# Editing an antibody Fv against the molybdopterin synthase sulfur carrier subunit

The target is the molybdopterin synthase sulfur carrier subunit from unclassified Chloroflexota.

Target sequence: MARLRIPTVLRPLAGGAAVVDVPAGSLGSLREAIRGGYPALAERVYGSDGRVREFVSVFVDGEDARDLGDDRPIGEGSEVVLLPAISGGA

Starting Fv, with its heavy chain (HC) and light chain (LC) each numbered sequentially: VH: QVQLLESGGGLVQPGRSLRLSCAASGFSFSNHVTHWVRQPPGKGLEWVSGSLSALRTTVYADSVKGRFTISRDSAKNSLHLQMNSLRVEDTALYYCAKIVRYLNPSYKQFIAIGIWGQGTMVTVSS VL: AIRMTQSPSSLSASVGDRVTITCRASQSISSFLNWYQQKPGKAPNLLIYAASRLQSGVPSRFSGSGSGTDFTLTISSLQPEDFATYYCQQGYTLPLTFGGGTKVEIK

Structure prediction before any mutation:
């Protein structure tokens, strides 16, 4: 299993969880797993085209998902981190 | 495949203006952060302008602040650098540069330049 | 702005040599230090990010180390294609700043 770390502001969309287990696989299968298990969270993170929305960041083992393809592996013990976009100022 | 292509360079007199363009393929400027970096002939690299994210205000190097402005045309998927009041010291090869963000184990973000364009040459002389 | 001091400014080496380049930041930048390779007439390419992580496609003879203010790029066995100019760059804060470069030349 890989771990999905959820920032405080998004936890209500995942039942209050700070960390949830997700299946190992790929970045694409991660998106579909989130869409299936946490549809409200998925709508906040992903657009209808599957791209990460501009007000959220997704990091896979420290790399920004915007720079990764759907076939990028997510292995056992991987960490996926959601971060909110920085608001308020320059 | 991700590529960047700059255009709009040329020879101009001091005090005049130029507008550089950066065209992207393989990604969208609406979703990615892009910077401008310049290199005077035979010299090192100097950062010109950019932002930390697509939602943040662009920051400019002190040497160009008030004279240079970045804008984005989402319909054409292009980034532009408007350069006003050009000086001889602005002479350089100008690169469009795609930023990649990384996260360290302490959940702090940092940036690197993952992809560079070929550059477009700007020469300011009388 | 954070000043980046790179040394040496140039060096001469032979194929097979071990080459070491250093970079010093004027304040701590944690591990947020990147290295670029630039060949004449070409744009720079990212070699190493986060002080020690190799960019995809970069040969394993390249390595980076350091944290805080002092960083090192090492080429364990210099190859003909490694003759280039190398730049360090802090990714910690804006404005981004680069070292002055190190030109690696054939002896």
């Amino acid at each position: 299993m890989a771990r999905l770390r959820i920032p405080t502001v998004l936890r209500p969309l995942a039942g209050g969880a700070a960390v949830v287990d997700v299946p190992a696989g790929s970045l694409g299968s991660l998106r579909e797993a989130i869409r299936g298990g946490y549809p409200a969270l998925a709508e906040r993170v992903y657009g209808s085209d599957g791209r990460v929305r501009e007000f959220v960041s997704v990091f896979v083992d420290g790399e920004d998902a915007r720079d990764l393809g759907d076939d990028r592996p997510i292995g056992e013990g991987s960490e996926v981190v959601l971060l909110p976009a920085i608001s308020g100022g320059a | 495949q991700v590529q960047l292509l700059e255009s709009g360079g040329g020879l101009v007199q001091p005090g005049r203006s130029l507008r550089l363009s950066c065209a992207a393929s393989g990604f969208s400027f609406s979703n990615h952060v892009t910077h401008w970096v310049r290199q005077p002939p035979g010299k090192g690299l100097e950062w010109v302008s950019g932002s930390l994210s697509a939602l943040r205000t662009t920051v400019y190097a002190d040497s160009v602040k008030g004279r240079f402005t970045i804008s984005r045309d989402s319909a054409k998927n292009s980034l532009h650098l408007q350069m006003n009041s050009l000086r001889v010291e602005d002479t350089a090869l100008y690169y469009c540069a795609k930023i990649v963000r990384y996260l360290n184990p302490s959940y702090k973000q940092f940036i690197a330049i993952g992809i560079w364009g070929q550059g477009t040459m700007v020469t300011v002389s009388s | 702005a954070i000043r980046m001091t790179q040394s040496p400014s140039s060096l001469s080496a032979s194929v097979g040599d071990r080459v070491t380049i250093t970079c010093r930041a004027s304040q701590s930048i944690s591990s947020f230090l990147n290295w670029y390779q630039q060949k004449p007439g070409k744009a720079p390419n990212l070699l190493i990010y986060a002080a020690s992580r190799l960019q995809s496609g970069v040969p394993s003879r390249f390595s980076g180390s350091g944290s805080g203010t002092d960083f090192t790029l090492t080429i364990s066995s210099l190859q003909p294609e490694d003759f280039a100019t190398y730049y360090c760059q802090q990714g910690y804060t804006l404005p981004l700043t680069f070292g002055g470069g190190t030109k690696v030349e054939i002896k």

Every structure and every effect on binding described here is computed rather than measured.

## HC N31→Y

HC N31, in CDR-H1, hydrogen-bonds through its backbone to target R66. All told, the N31→Y mutant is predicted to bind more strongly than the starting design.

The tyrosine lies against target R51 and R66 and hydrogen-bonds to the backbone of target V52. Its ring probably gives the long arginine side chains a broader surface to rest on. This mutant becomes the incumbent, the best design so far and the base for further edits.

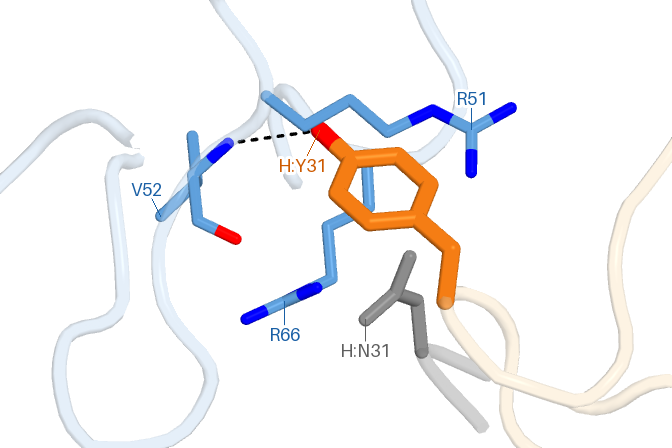
HC N31→Y, with the old side chain in gray, the new one in orange, and target R51, V52 and R66 in blue. Only one of the repeated predictions is pictured each time, with dashes for its possible hydrogen bonds; a bond that most other predictions lack is treated as absent in the text.

## HC L103→M

HC L103, in CDR-H3, nestles against target F59, G62, V81 and L83 and shares a backbone hydrogen bond with G62. The predicted change in binding for L103→M is a decrease.

Methionine keeps these contacts except the one with target L83. A flexible, unbranched side chain may fit this hydrophobic patch on the target's strands less snugly than a branched one. Leucine stays.

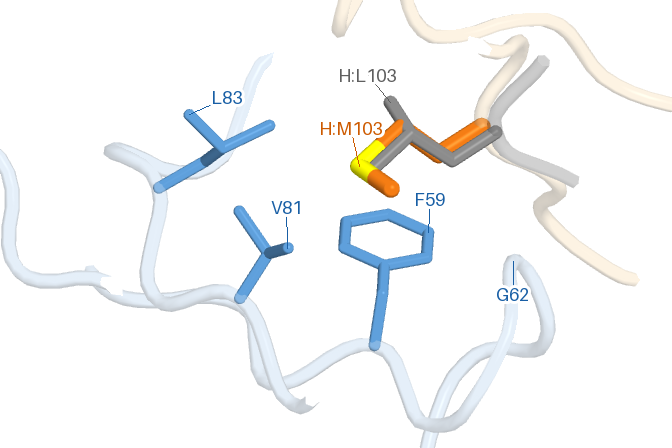
HC L103→M with target F59, G62, V81 and L83.

## LC L94→W

LC L94, in CDR-L3, has no lasting contact with the target. For the modelled complex, L94→W is an affinity-reducing change.

Tryptophan only grazes A90, the target's last residue. The large ring apparently finds little to cover, although the contacts do not explain why it does harm. The edit is dropped.

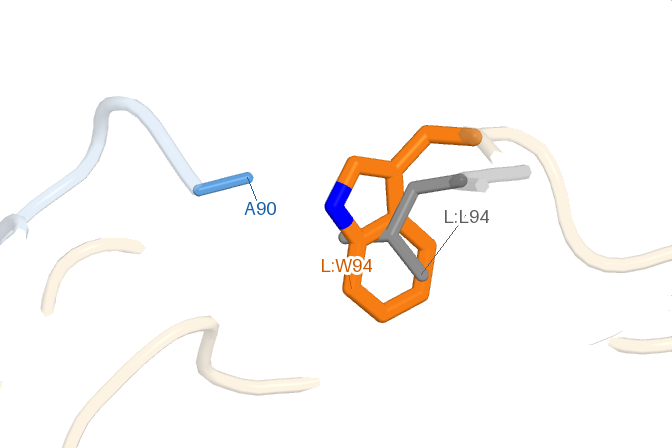
HC-partnered LC L94→W with target A90.

## HC Y31→R / LC G91→Q / LC Y92→L

HC Y31 engages target R51, V52 and R66. In CDR-L3, LC G91 makes no stable contact and LC Y92 brushes target G89 and A90. All told, this mutant is predicted to bind far more weakly than the incumbent.

HC R31 forms a salt bridge with target D49 but brings its positive charge close to target R51. LC Q91 hydrogen-bonds to the backbone of target A90, while LC L92 has no regular partner. The binder also shifts, losing the HC H32 hydrogen bond to the target R66 backbone and the HC L55 contact with target E54. Repulsion and lost packing may outweigh the new polar bonds. None of the edits is kept.

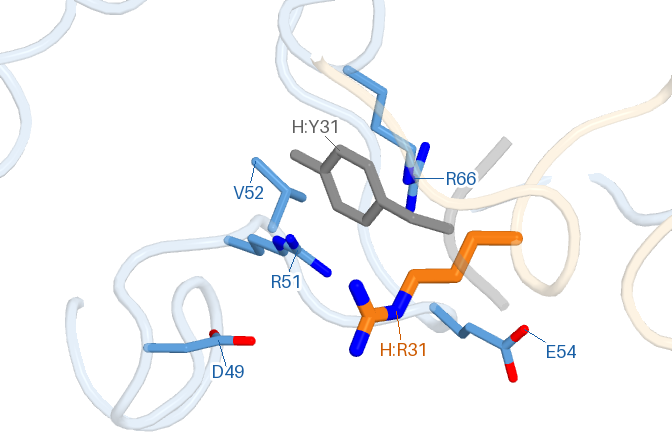
HC Y31→R with target D49, R51, V52, E54 and R66.

## HC R101→N / Y102→Q / L103→A

HC R101 rests against target F59 and D64 and pairs with the D64 backbone. HC Y102 skims target F59 and G62, and HC L103 covers the hydrophobic patch. The computed change in binding is a large decrease.

The mutant cannot be placed reliably on the target, so its contacts are unknown. Shrinking these consecutive side chains plausibly strips away much of the surface with which CDR-H3 covers target F59. The incumbent stands.

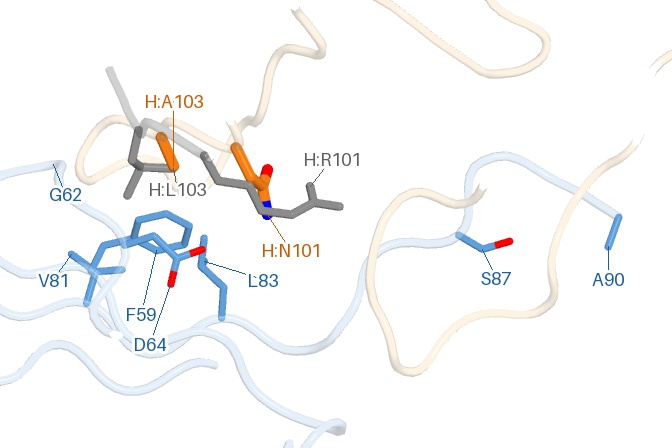
HC R101→N / L103→A with target F59, G62, D64, V81, L83, S87 and A90.

## HC L52→Y / Y102→T / Q109→K

HC L52, in CDR-H2, leans on target S87. In CDR-H3, HC Y102 lightly touches target F59 and G62, and HC Q109 lies against target F59 and L83. For the binder in complex with the target, this combination is predicted to reduce affinity sharply.

No trustworthy binding arrangement emerges. A lysine charge beside hydrophobic residues could be costly, but its effect cannot be separated from those of the other edits. All are discarded.

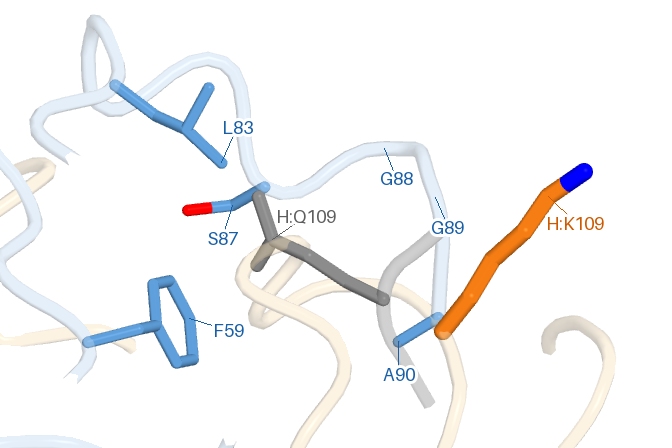
HC Q109→K, overlaid on the earlier design's pose, with target F59, L83, S87, G88, G89 and A90.

## HC Y31→N / Y107→T

HC Y31 contacts target R51, V52 and R66. HC Y107, in CDR-H3, lies across target R5, E79 and V81 and hydrogen-bonds to R5 and E79. All told, the mutant is expected to bind much more weakly.

Its position on the target is too uncertain to read contacts from. Restoring asparagine gives up the earlier gain, and the greater size of this loss suggests that Y107→T also hurts, perhaps because threonine is too short to replace the ring. Both tyrosines remain in the incumbent.

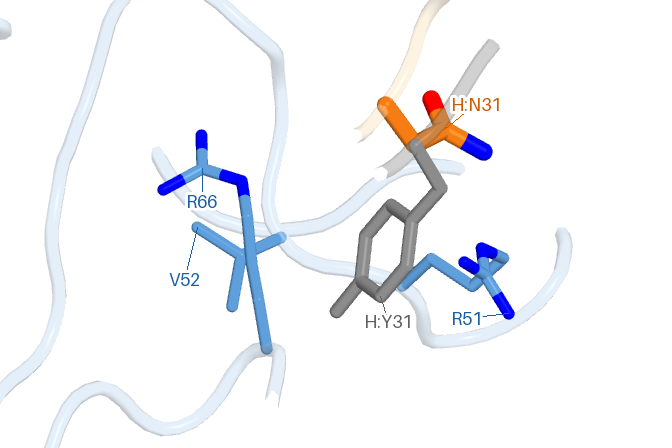
HC Y31→N with target R51, V52 and R66.

## HC Y31→A / L55→Y / Y102→V

HC Y31 sits against target R51 and R66 and bonds to V52. HC L55, in CDR-H2, meets target E54, and HC Y102 grazes target F59 and G62. The predicted effect on binding is a steep decrease.

HC A31 has no lasting contact, and HC V102 remains as peripheral as the tyrosine was. HC Y55 gains a hydrogen bond to target E54, and the unedited LC Y49 gains one to the backbone of target D61. These bonds seem unable to make up for the missing ring at HC 31, though no edit is isolated here. The mutant is set aside.

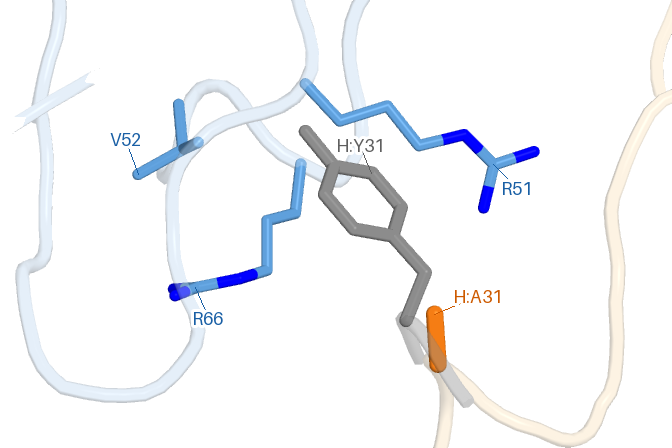
HC Y31→A with target R51, V52 and R66.

## HC Y31→D / HC L103→Q / LC Y92→F

HC Y31 contacts target R51, V52 and R66, HC L103 covers the patch around target F59, and LC Y92 just reaches target G89 and A90. In the computed complex, these edits are strongly affinity-reducing.

The prediction settles on no dependable pose. Aspartate might seem a natural partner for arginines, but it lacks tyrosine's broad face, and glutamine puts a polar amide on a hydrophobic surface. Either could contribute, and the incumbent is unchanged.

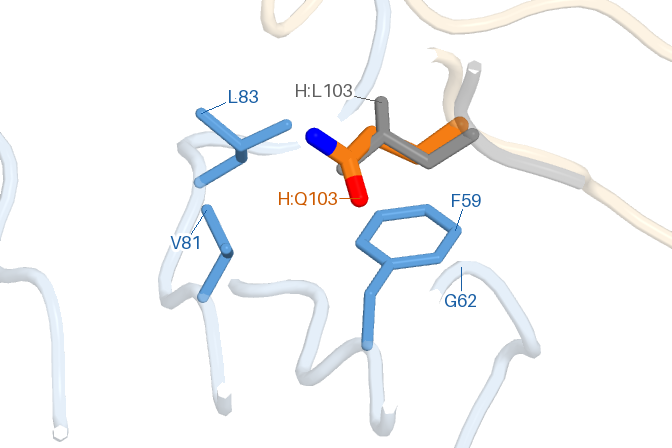
HC L103→Q with target F59, G62, V81 and L83.

## HC V100→S / Q109→L

HC V100, in CDR-H3, presses against D67 in a target helix, while HC Q109 rests on target F59 and L83. All told, the mutant is predicted to bind more strongly.

HC S100 now hydrogen-bonds to target D67, and HC L109 contacts target F59 and G89. Each edit plausibly improves the chemical match, with a hydroxyl facing a carboxylate and a hydrocarbon facing an aromatic ring. The gain comes despite losing the HC H32 bond to the target R66 backbone and the packing of HC L103 against target G62. Both edits enter the incumbent.

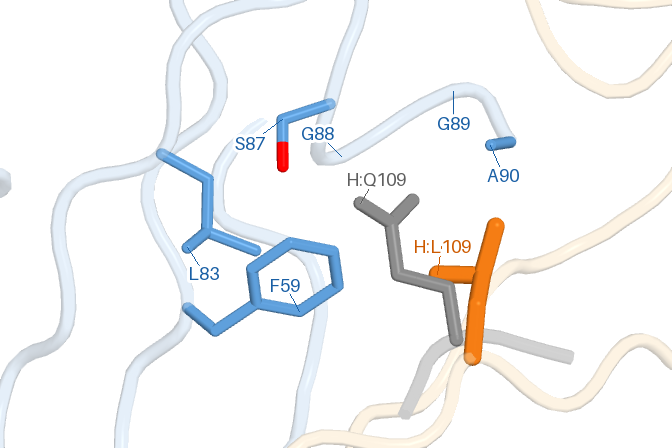
HC Q109→L with target F59, L83, S87, G88, G89 and A90.

## HC S100→P

HC S100 hydrogen-bonds to target D67. The modelled change in binding for S100→P is a large decrease.

Proline makes only glancing contact with the aspartate. It has neither a hydroxyl nor a backbone NH to donate a hydrogen bond, and its ring may also constrain CDR-H3 unfavorably. Serine is retained.

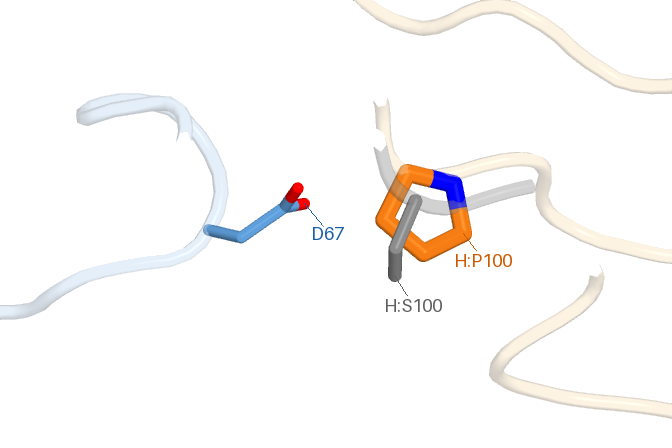
HC S100→P with target D67.

## HC L103→I / HC Y107→H / LC Y49→R

HC L103 now contacts target F59, V81 and L83 and pairs with the G62 backbone. HC Y107 lies on target R5 and V81 and hydrogen-bonds to R5 and E79. LC Y49, in the framework, brushes target E63. For the binder in complex with the target, the combination is predicted to enhance affinity.

HC I103 keeps the backbone bond and packs against target F59, G62 and V81, giving up L83. HC H107 stays on target R5 and V81 without the hydrogen bonds, and LC R49 still only brushes target E63. Isoleucine's shape, or arginine's charge near an acidic loop, might help, but the contacts do not clearly explain the gain. This mutant becomes the incumbent.

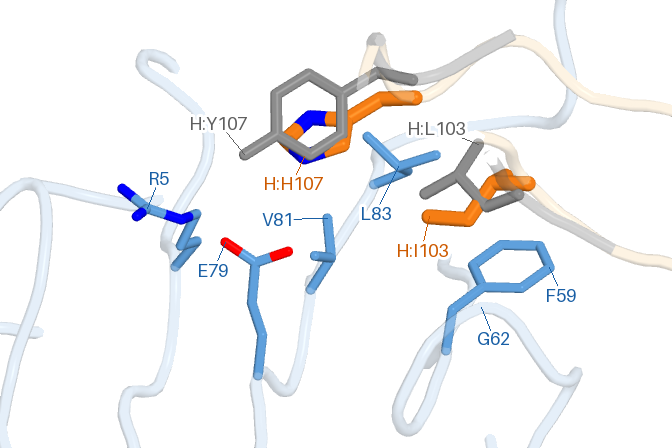
HC L103→I / Y107→H with target R5, F59, G62, E79, V81 and L83.

## HC S28→G / HC Y102→W / LC R49→K

HC S28, in CDR-H1, skims target R51. HC Y102 now rests against target E63, which LC R49 touches lightly. All told, this mutant is computed to bind far more weakly.

The edited positions keep their contacts, but others change. HC A54 gains contact with target E54, and HC L55 with target A85 and I86, while HC Y31 loses its hold on target R51, V52 and R66. A more flexible CDR-H1 or the bulkier tryptophan may dislodge that tyrosine indirectly. The edits are not carried forward.

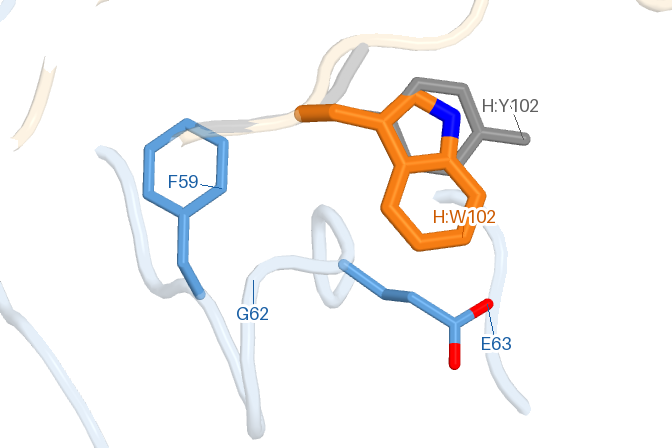
HC Y102→W with target F59, G62 and E63.

## HC K98→H / Y102→A

HC K98, in CDR-H3, forms a salt bridge with target D67, and HC Y102 leans on target E63. The expected change in binding is a large drop.

HC H98 offers target D67 a hydrogen bond in place of the salt bridge, and HC S100 loses its own bond to that residue. HC A102 leaves target E63 and only grazes F59 and G62. HC H32 regains its bond to the target R66 backbone and HC R56 meets target S87, but these probably cannot offset the looser grip on target D67 and E63. The incumbent holds.

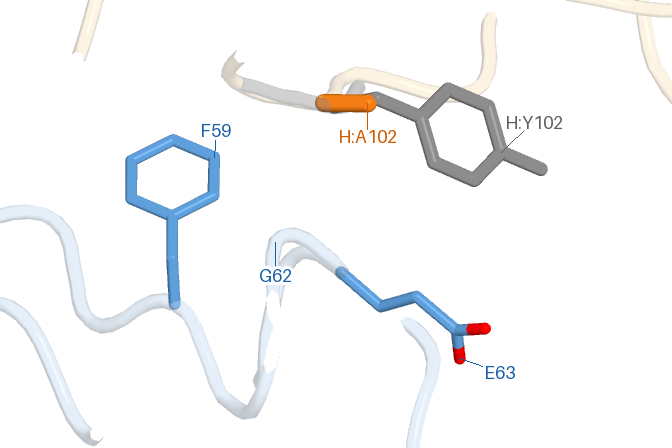
HC Y102→A with target F59, G62 and E63.

## HC R101→V / I103→W / L109→T

HC R101 now engages target D64 through a salt bridge, a backbone hydrogen bond and packing. It also hydrogen-bonds to target S57 and touches I86, despite the nearby positive charge of target R66. HC I103 covers target F59, G62 and V81, and HC L109 meets F59. For the modelled complex, the combination greatly reduces affinity.

HC V101 and T109 each contact only target F59. HC W103 keeps the backbone bond and reaches target F59, V81 and L83, while HC H107 loses V81. Removing the arginine's polar network is a likely cause, possibly compounded by crowding from tryptophan. None of the edits is adopted.

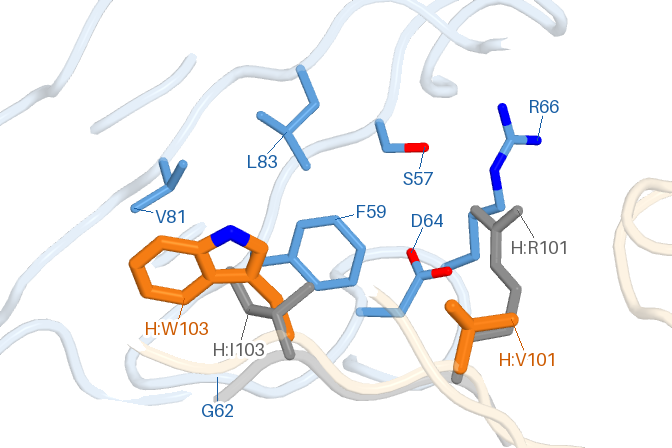
HC R101→V / I103→W with target S57, F59, G62, D64, R66, V81 and L83.

## HC L109→I

HC L109 sits against target F59. All told, the L109→I mutant is predicted to bind about as strongly as the incumbent.

Isoleucine keeps that contact and adds target L83. The two similar hydrophobic side chains appear interchangeable here, so an added contact need not bring a gain. Leucine stays.

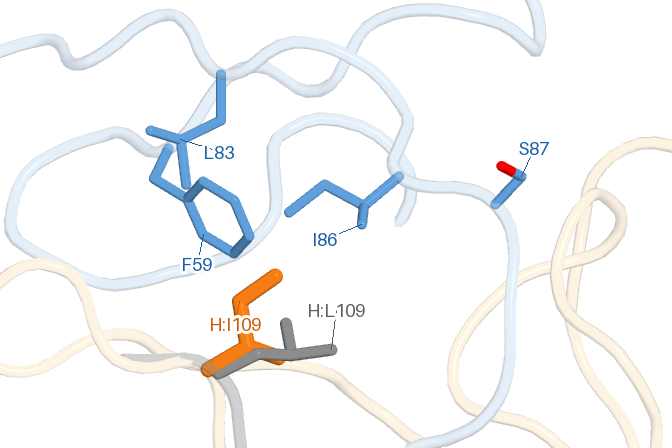
HC L109→I with target F59, L83, I86 and S87.

## HC Y31→N / S100→V

These edits restore the starting residues. HC Y31 lies against target R51 and R66 and bonds to the V52 backbone, while HC S100 bonds to target D67. The predicted change in binding is a decrease.

HC N31 scarcely reaches the arginines, and HC V100 touches target D67 without a hydrogen bond. This is consistent with the ring and the hydroxyl being useful, although their shares are not separated. The incumbent is kept.

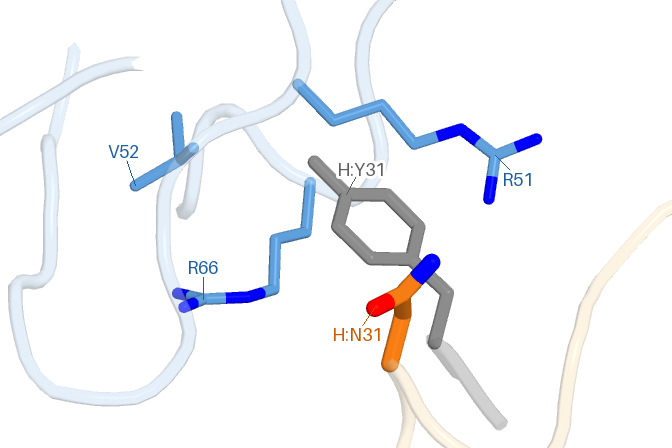
HC Y31→N with target R51, V52 and R66.

## The final design

The best design overall carries HC N31→Y / V100→S / L103→I / Y107→H / Q109→L and LC Y49→R. It is predicted to bind far more strongly than the starting Fv, and its interface is modelled with confidence.

Final sequence: VH: QVQLLESGGGLVQPGRSLRLSCAASGFSFSYHVTHWVRQPPGKGLEWVSGSLSALRTTVYADSVKGRFTISRDSAKNSLHLQMNSLRVEDTALYYCAKISRYINPSHKLFIAIGIWGQGTMVTVSS VL: AIRMTQSPSSLSASVGDRVTITCRASQSISSFLNWYQQKPGKAPNLLIRAASRLQSGVPSRFSGSGSGTDFTLTISSLQPEDFATYYCQQGYTLPLTFGGGTKVEIK

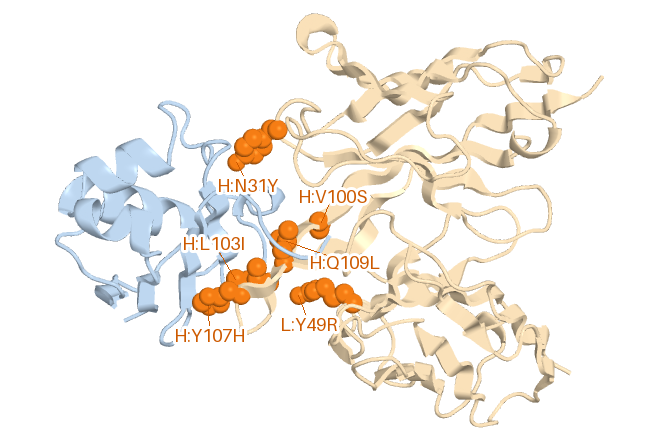
The whole final complex, with the target in pale blue, the binder in pale orange, and side chains that differ from the start as orange spheres.

## What this target wants from a binder

The predictions favor an interface carried by the heavy chain, chiefly CDR-H3. Over target F59 and its neighbors, they favor branched hydrophobic side chains, leucine or isoleucine, at HC 103 and 109. A ring at HC 107, histidine or tyrosine, suits target R5 and V81.

Along the target's acidic stretch, the favored design places HC K98 and S100 at target D67, HC R101 at target D64, and HC Y102 against target E63. Backbone hydrogen bonds from HC 101 and 103 help hold the loop against the target. Much of this evidence comes from combined edits, so individual preferences are tentative. The clearest single gain is tyrosine at HC 31, against target R51 and R66.

The predictions disfavor proline at HC 100, methionine at HC 103 and tryptophan at LC 94. They also disfavor combinations that remove or displace HC Y31, give up the salt bridges to target D64 or D67, or put small or polar side chains on the hydrophobic patch. New hydrogen bonds at the rim do not rescue mutants that lose these central contacts.